The target, a putative endonuclease-reverse transcriptase from Panstrongylus lignarius (Triatominae): MKKISTLRIKAKFFSISLINVHAPTEDKDEEVKDEFYGQLEAVYDSIPSNDIKIVLGDFNAKLGQEESYRPFLGRHSLHEISNENGMRMIDFAISKNMSIRSTQFPHKNIHKETWRTPDGLRENQIDHVMIDFRHASDICDVKSCRGADGDSDHNLVRIMYRQRISLNKRKLGTVEKKWNIEKLKLDEKCRENISRK

The starting nanobody: QVQLVETGGGLVQAGGSLRLSCAASGSTSGIRAMGWFRQAPGKEREFVATIRWTSSFTYYADSVKGRFTISRDNGKNMVYLQMHSLKPEDTAIYYCAALARLRRTKGELRVYWGQGTQVTVSS

Structure prediction before any mutation:
């Protein structure tokens, strides 16, 4: 199974590149994690610079609420403290100037939980979405939805996307275009990290 | 370990300008980003501005955008916050922060804080 997949959506003013990930679990060796983030960086850097880049999916990463990681990390994570995978994800966000939007919106905990432990007793937030800071406001909400897929140990993650376009003083007037992406449907392997793992 | 020392705080009239400086010392080669936070009495500490250490990327809180400018001088291990058009609402203790990766193989990202410098904007 691919760990990193891409989908490019053509749009009138800016194309959107979705980079879907399935990151190593917390218990994996550092070499495995280094290889994954090396591959992710290579994929990210191969995408045209003018694309709106969104990296999303199963990061297997607990992100906390540590104020010191602002503005990259928001204050609305389910967890209070970032684990090692969380710190790697934040480091990647810093290196690529990305906002981790899944941590930026206030929701009840039941709408932050994305994964249920095998014993069924605990829920974690390990599926995330991040986007270039220049386009961070295009993601208007990130919310998990229980009951959307009864066969998965992951919850559906809904991302509200609206492409915001500001035109310079054009002779034909100002045009604002908005895109709403309430639910992304990728091929079955890529889509699992947007909606569920 | 990274040590941070802020200077340049003080009292200034509304509409005035002030420049804060932050000197980084110690093991500075791992710094990924530096920034400024502030804390007004009775409020939580809030983000002000950040700058990546190896690029021109900067980002500002909405409340200061257009009035404050963050910059750096890597040769001197310095970060600056130039503040213009100051308002009484900008009164706070301003803290310099650095995010540094200590080891390439562990994903350890540490935060270091300065002791803070007081900025008071009188009306």
């Amino acid at each position: 199974m691919k760990k990193i997949s891409t989908l490019r959506i053509k749009a009138k003013f800016f194309s959107i590149s979705l980079i879907n990930v399935h990151a190593p679990t917390e218990d994996k060796d550092e070499e495995v994690k280094d290889e994954f983030y090396g591959q992710l960086e290579a994929v990210y850097d191969s995408i045209p610079s003018n694309d709106i880049k969104i990296v999303l999916g199963d990061f297997n990463a607990k992100l906390g609420q540590e104020e010191s990681y602002r503005p990259f990390l928001g204050r609305h994570s389910l967890h209070e403290i970032s684990n090692e995978n969380g710190m790697r994800m934040i480091d990647f966000a810093i290196s690529k100037n990305m906002s981790i939007r899944s941590t930026q919106f206030p929701h009840k905990n039941i709408h932050k939980e994305t994964w249920r432990t095998p014993d069924g007793l605990r829920e974690n937030q390990i599926d995330h979405v991040m986007i270039d800071f220049r386009h961070a406001s295009d993601i208007c909400d990130v919310k998990s939805c229980r009951g959307a897929d009864g066969d998965s140990d992951h919850n559906l993650v809904r991302i509200m996307y609206r492409q915001r376009i500001s035109l310079n003083k054009r002779k034909l007037g100002t045009v604002e275009k908005k895109w709403n992406i309430e639910k992304l449907k990728l091929d079955e392997k890529c889509r699992e990290n947007i909606s569920r793992k | 370990q990274v040590q941070l020392v802020e200077t340049g705080g003080g009292l200034v009239q509304a509409g005035g300008s002030l420049r804060l400086s932050c000197a980084a010392s110690g093991s500075t080669s791992g710094i990924r980003a530096m920034g400024w936070f502030r804390q007004a009495p009775g409020k939580e500490r809030e983000f002000v501005a950040t700058i990546r250490w190896t690029s021109s990327f900067t980002y500002y809180a909405d409340s200061v955008k257009g009035r404050f400018t963050i910059s750096r001088d890597n040769g001197k291990n310095m970060v600056y916050l130039q503040m213009h058009s100051l308002k009484p609402e900008d009164t706070a203790i301003y803290y310099c922060a650095a995010l540094a990766r200590l080891r390439r193989t562990k994903g350890e990202l540490r935060v270091y804080w300065g002791q803070g410098t007081q900025v008071t904007v009188s009306s």

The site ran along target E67, S68 and Y69, through the R70–F72 loop, and over a helix bearing M87, R88, I90, D91, I94 and S95, with N97 and F133 nearby. The binder's CDR2 covered target P71, F72 and F133, its CDR1 and CDR3 reached the helix, and its framework leaned on target E67–P71. Numbering is sequential along each chain, not an antibody scheme.

Nothing was measured in a lab: the structures were predicted, and each effect was judged from the computed interface. Every design was built on, and compared with, the best so far, called the incumbent.

## Design 1: Y59R

Y59R was expected to reduce affinity sharply. In CDR2, Y59 had rested against target P71 and F133, whereas the arginine variant could not be placed reliably. A flexible, charged side chain was probably a poor match for those nonpolar rings.

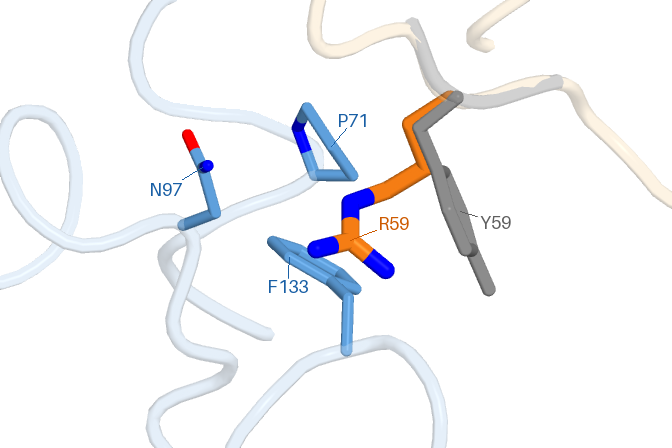
Y59R laid onto the earlier pose near target P71, N97 and F133, with the old side chain gray, the new one orange and target residues blue. These views use one predicted model apiece and draw its polar contacts as dashes; only those that persist from model to model count as bonds in the text.

## Design 2: Y59W

At the same position, Y59W was expected to enhance affinity and became the incumbent. Tryptophan kept target P71 and F133, plausibly covering them better with its broader ring. Elsewhere, binder R52 gained target F72 and binder F57 replaced F47 against target P71, although binder L109 lost its backbone hydrogen bond to target Y69.

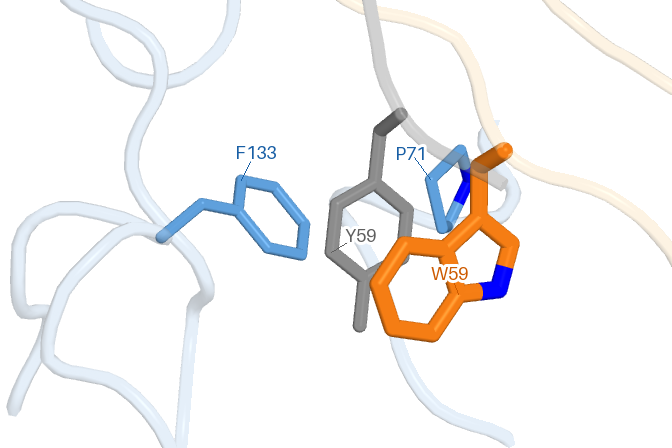
Y59W with target P71 and F133.

## Design 3: L109R

Reduced affinity was expected from L109R, so it was dropped. This CDR3 leucine had lain against target Y69, I90 and D91. Arginine kept only Y69, added target M87 and formed no salt bridge with D91, suggesting that the spot suited a compact hydrophobe.

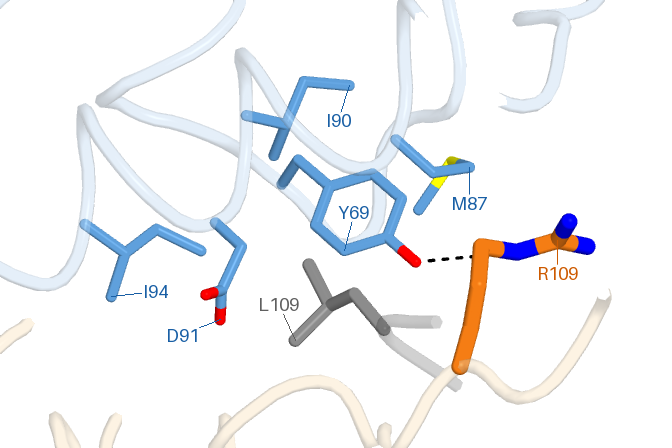
L109R with target Y69, M87, I90, D91 and I94.

## Design 4: R101K

R101K left expected affinity about the same, and the incumbent stayed. In CDR3, lysine preserved the salt bridge to target D91 without arginine's close approach to the like-charged target R88. Either positive side chain apparently served.

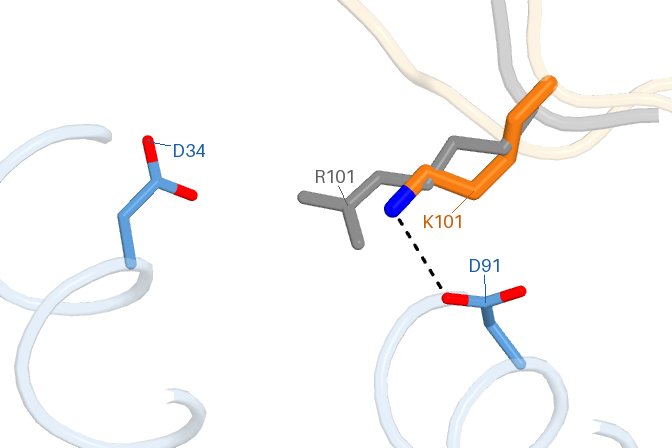
R101K with target D34 and D91.

## Design 5: T50F, F57L, K106Y

Together, T50F, F57L and K106Y were expected to reduce affinity greatly and were discarded. In CDR2, position 50 traded target P71 for R70, and L57 merely grazed target N97 where phenylalanine had also covered P71, F72 and F133. In CDR3, Y106 left target E30 for a broad patch including Y37, E41 and D91, while binder R32 lost its salt bridge to D91. The losses seemingly outweighed the gains, though no single change could be blamed.

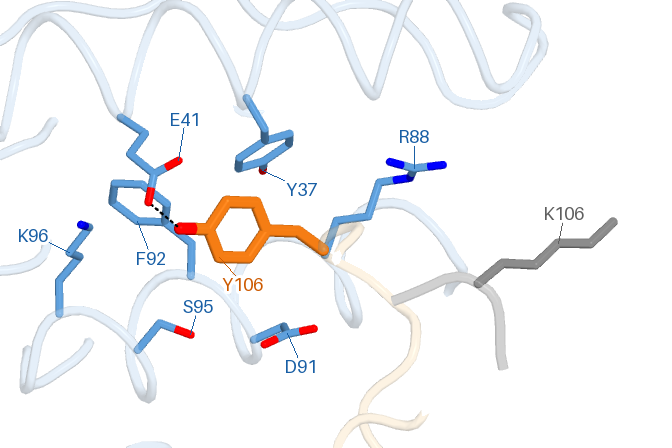
K106Y, with the old binder laid onto the new pose, among target Y37, E41, R88, D91, F92 and S95.

## Design 6: F57W, R101G, V111I

The combination of F57W, R101G and V111I was expected to reduce affinity and was not kept. W57 retained all of phenylalanine's partners, but glycine removed position 101's salt bridge to target D91, and I111 in CDR3 held target S68 while losing Y69. The missing charge pair was a plausible cause, never tested alone.

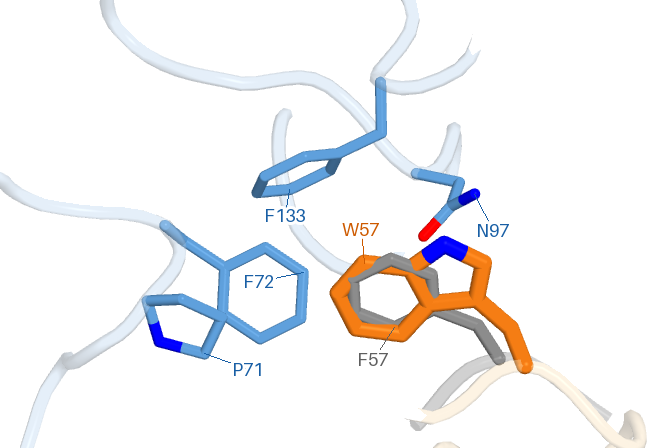
F57W with target P71, F72, N97 and F133.

## Design 7: A33G, T50V, L109F

A large reduction in affinity was expected for A33G, T50V and L109F, so the incumbent stood. Binder A33, in CDR1, had brushed target I94, binder T50 had met target P71, and binder L109 had covered target Y69, I90 and D91. No trustworthy complex emerged, leaving the cause unresolved.

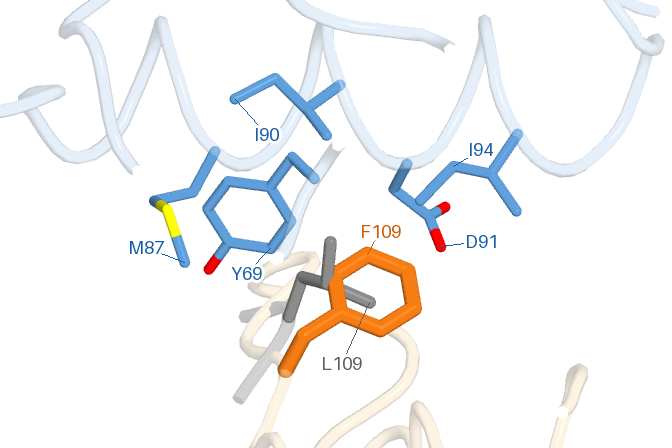
L109F with target Y69, M87, I90, D91 and I94.

## Design 8: E108D

E108D made no appreciable difference to expected affinity and was not adopted. The CDR3 glutamate had touched target M87 and the like-charged E84, while the shorter aspartate made no lasting contact. Lost packing and relieved repulsion may have cancelled out.

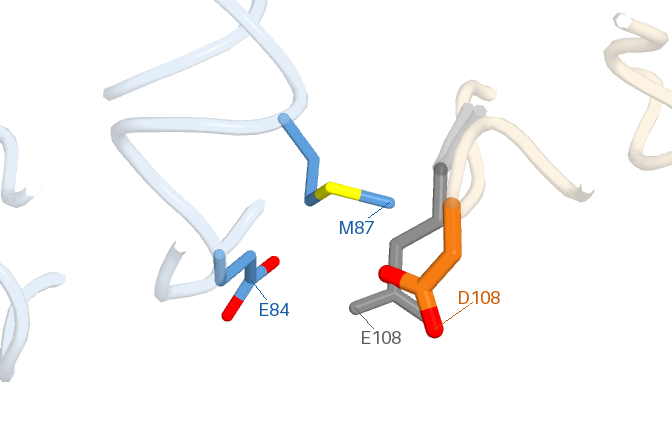
E108D with target E84 and M87.

## Design 9: W59Y, T105S, V111T

W59Y, T105S and V111T were jointly expected to enhance affinity, and all three were carried forward. The restored Y59 still met target P71 and F133. In CDR3, S105 only skimmed target E30, where threonine had had no steady partner. T111 gave up target Y69 but hydrogen-bonded to target S68, and framework R45 gained a salt bridge to target E67. These polar contacts offered a reasonable explanation, but the changes were not separated, so this did not show that tyrosine beat tryptophan.

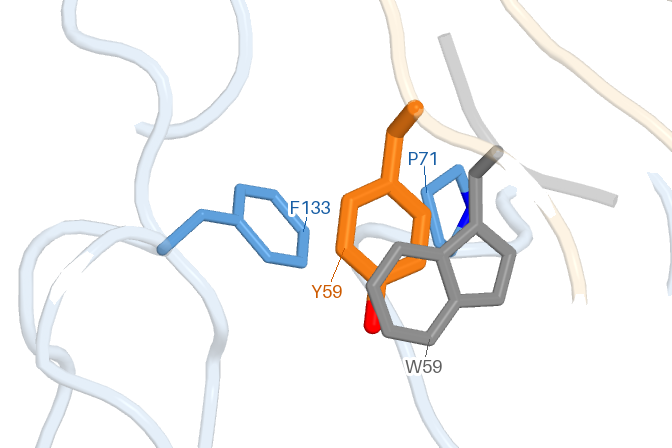
W59Y with target P71 and F133.

## Design 10: F57I, K106G, E108D

With F57I, K106G and E108D, expected affinity was much reduced, and the set was dropped. Binder F57 had covered target F72, N97 and F133, binder K106 had grazed target D34 and R88, and binder E108 had touched target M87. The variant had no dependable pose. Since E108D had been neutral earlier, suspicion fell on the lost ring or a glycine-loosened CDR3.

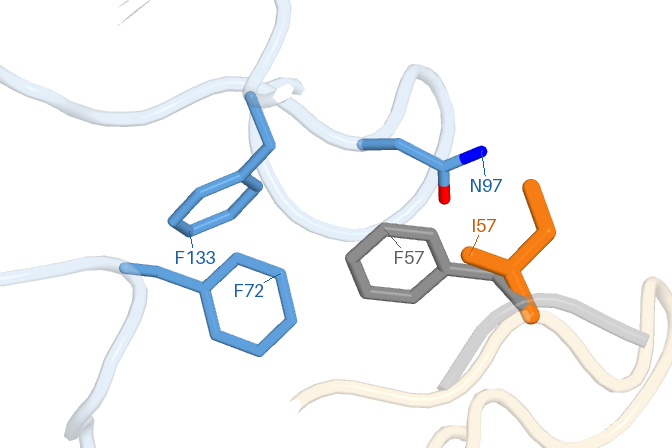
F57I laid onto the earlier pose, with target F72, N97 and F133.

## Design 11: T111Y

On its own, T111Y was expected to reduce affinity severely and was rejected. Threonine had nestled against target S68 and hydrogen-bonded to it, while tyrosine gave no convincing placement. Its ring was probably too bulky for a position that had accommodated valine and threonine.

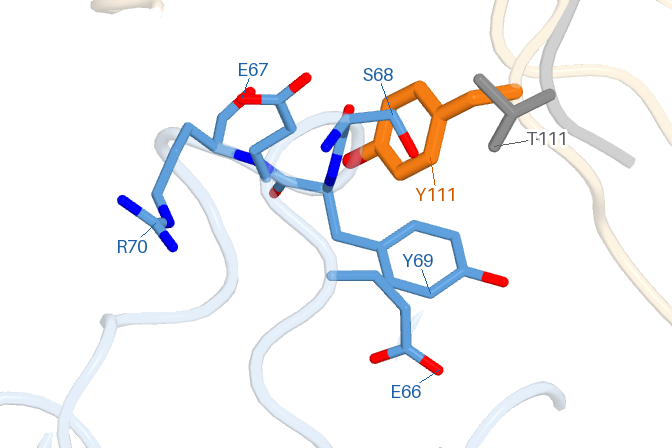
T111Y laid onto the earlier pose, with target E66 through R70.

## Design 12: T50N, R52H, G107L

T50N, R52H and G107L were expected to reduce affinity, leaving the incumbent in place. N50 added target F72 to P71, and L107 in CDR3 pressed on target R88, which glycine had hardly reached. In CDR2, H52 exchanged arginine's hydrogen bonds to target N97 and the S95 backbone for bonding to the I94 backbone. That exchange, or binder F57 slipping off target F72, may have outweighed the added packing.

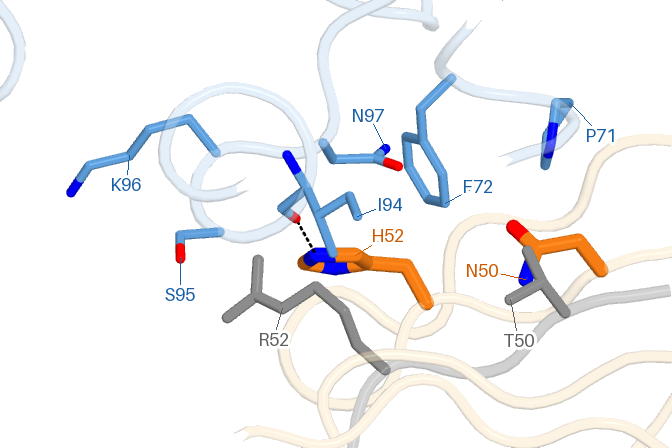
R52H and T50N with target P71, F72, I94, S95 and N97.

## Design 13: Y59V, R101H, L109F

Combining Y59V, R101H and L109F was expected to reduce affinity steeply, so none was kept. V59 still reached target P71 and F133, H101 replaced the salt bridge to target D91 with a hydrogen bond, and F109 gained target I94 but lost the backbone hydrogen bond to target Y69. Binder F57 again left target F72. Most partners survived, so the contacts only partly explained so large a drop.

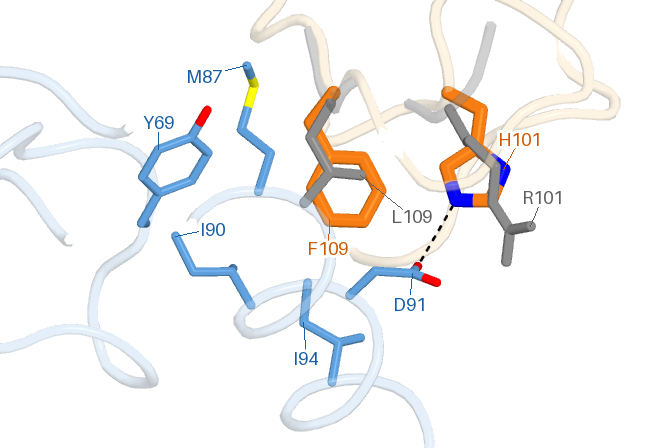
L109F and R101H with target Y69, M87, I90, D91 and I94.

## Design 14: F57Y

Expected affinity was essentially unchanged by F57Y, and phenylalanine stayed. Y57 kept target N97 but let go of F72 and F133, while binder Y59 picked up F72 and a hydrogen bond to N97. The neighboring aromatics seemed able to share this patch.

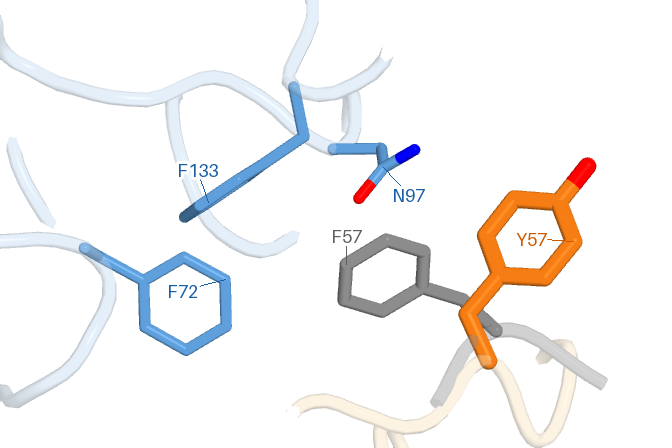
F57Y with target F72, N97 and F133.

## Design 15: F57K

F57K was expected to reduce affinity heavily and was set aside. Lysine abandoned target F72, N97 and F133 for a salt bridge with target E41. The binder shifted, losing contacts made by its R45, T50 and R52. The new charge pair apparently could not replace the ring's packing.

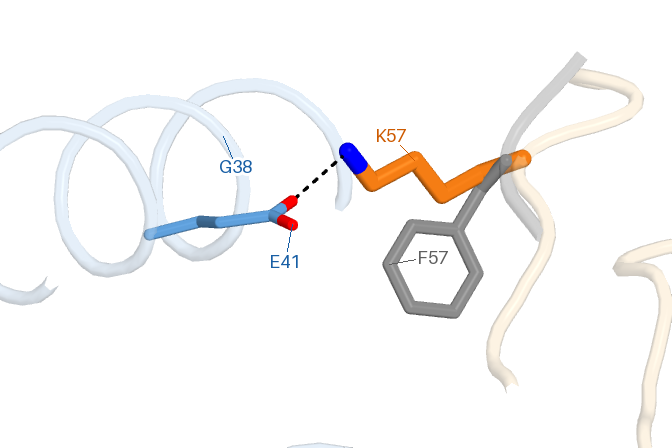
F57K, with the old binder laid onto the new pose, near target G38 and E41.

## Design 16: R52Q

R52Q was expected to enhance affinity and became the incumbent. Arginine had lain along target I94 and S95, hydrogen-bonding to the S95 backbone and to target N97. Glutamine gave up that packing, kept those bonds and also bonded to the I94 backbone. A shorter, neutral amide may have fitted this helix end more neatly.

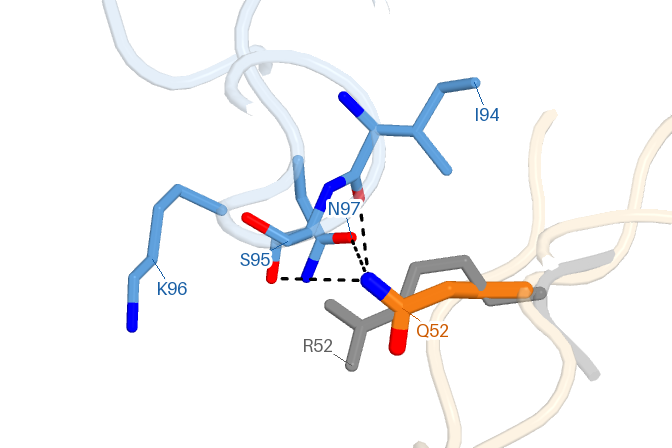
R52Q with target I94, S95, K96 and N97.

## What the predictions favored

The best design carried R52Q, T105S and V111T, which together were expected to enhance affinity greatly over the start, and its interface was predicted with confidence.

Its sequence: QVQLVETGGGLVQAGGSLRLSCAASGSTSGIRAMGWFRQAPGKEREFVATIQWTSSFTYYADSVKGRFTISRDNGKNMVYLQMHSLKPEDTAIYYCAALARLRRSKGELRTYWGQGTQVTVSS

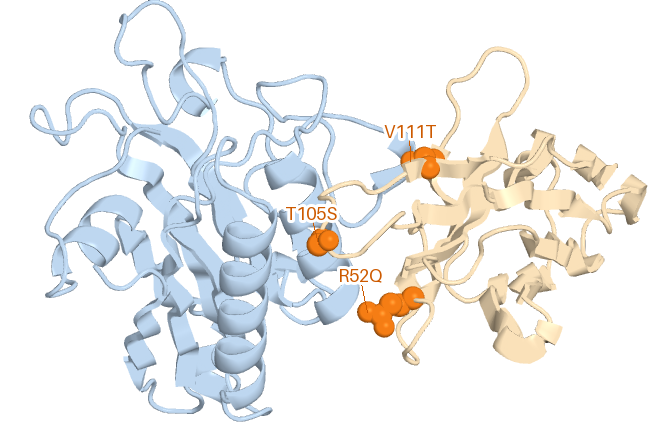
The whole final complex, with the target pale blue, the binder pale orange and side chains that differ from the start as orange spheres.

The predictions favored aromatics at binder positions 57 and 59, over target P71, F72 and F133, and leucine at 109, against target Y69 and I90. Target D91 was paired with positive charges from binder R32 and position 101, where lysine did as well as arginine. Glutamine suited position 52 at the helix end, and a small side chain suited 111 beside target S68, although threonine's benefit was never isolated. Framework F37, R45, F47 and W113 supported the interface along target E67–P71 but were never varied.

The clearest things to avoid were positive charge at binder 57, 59 or 109 and a bulky ring at 111. Designs that put aliphatic residues at 57 or 59, or removed the charge at 101, also fared poorly in the predictions, though always alongside other changes.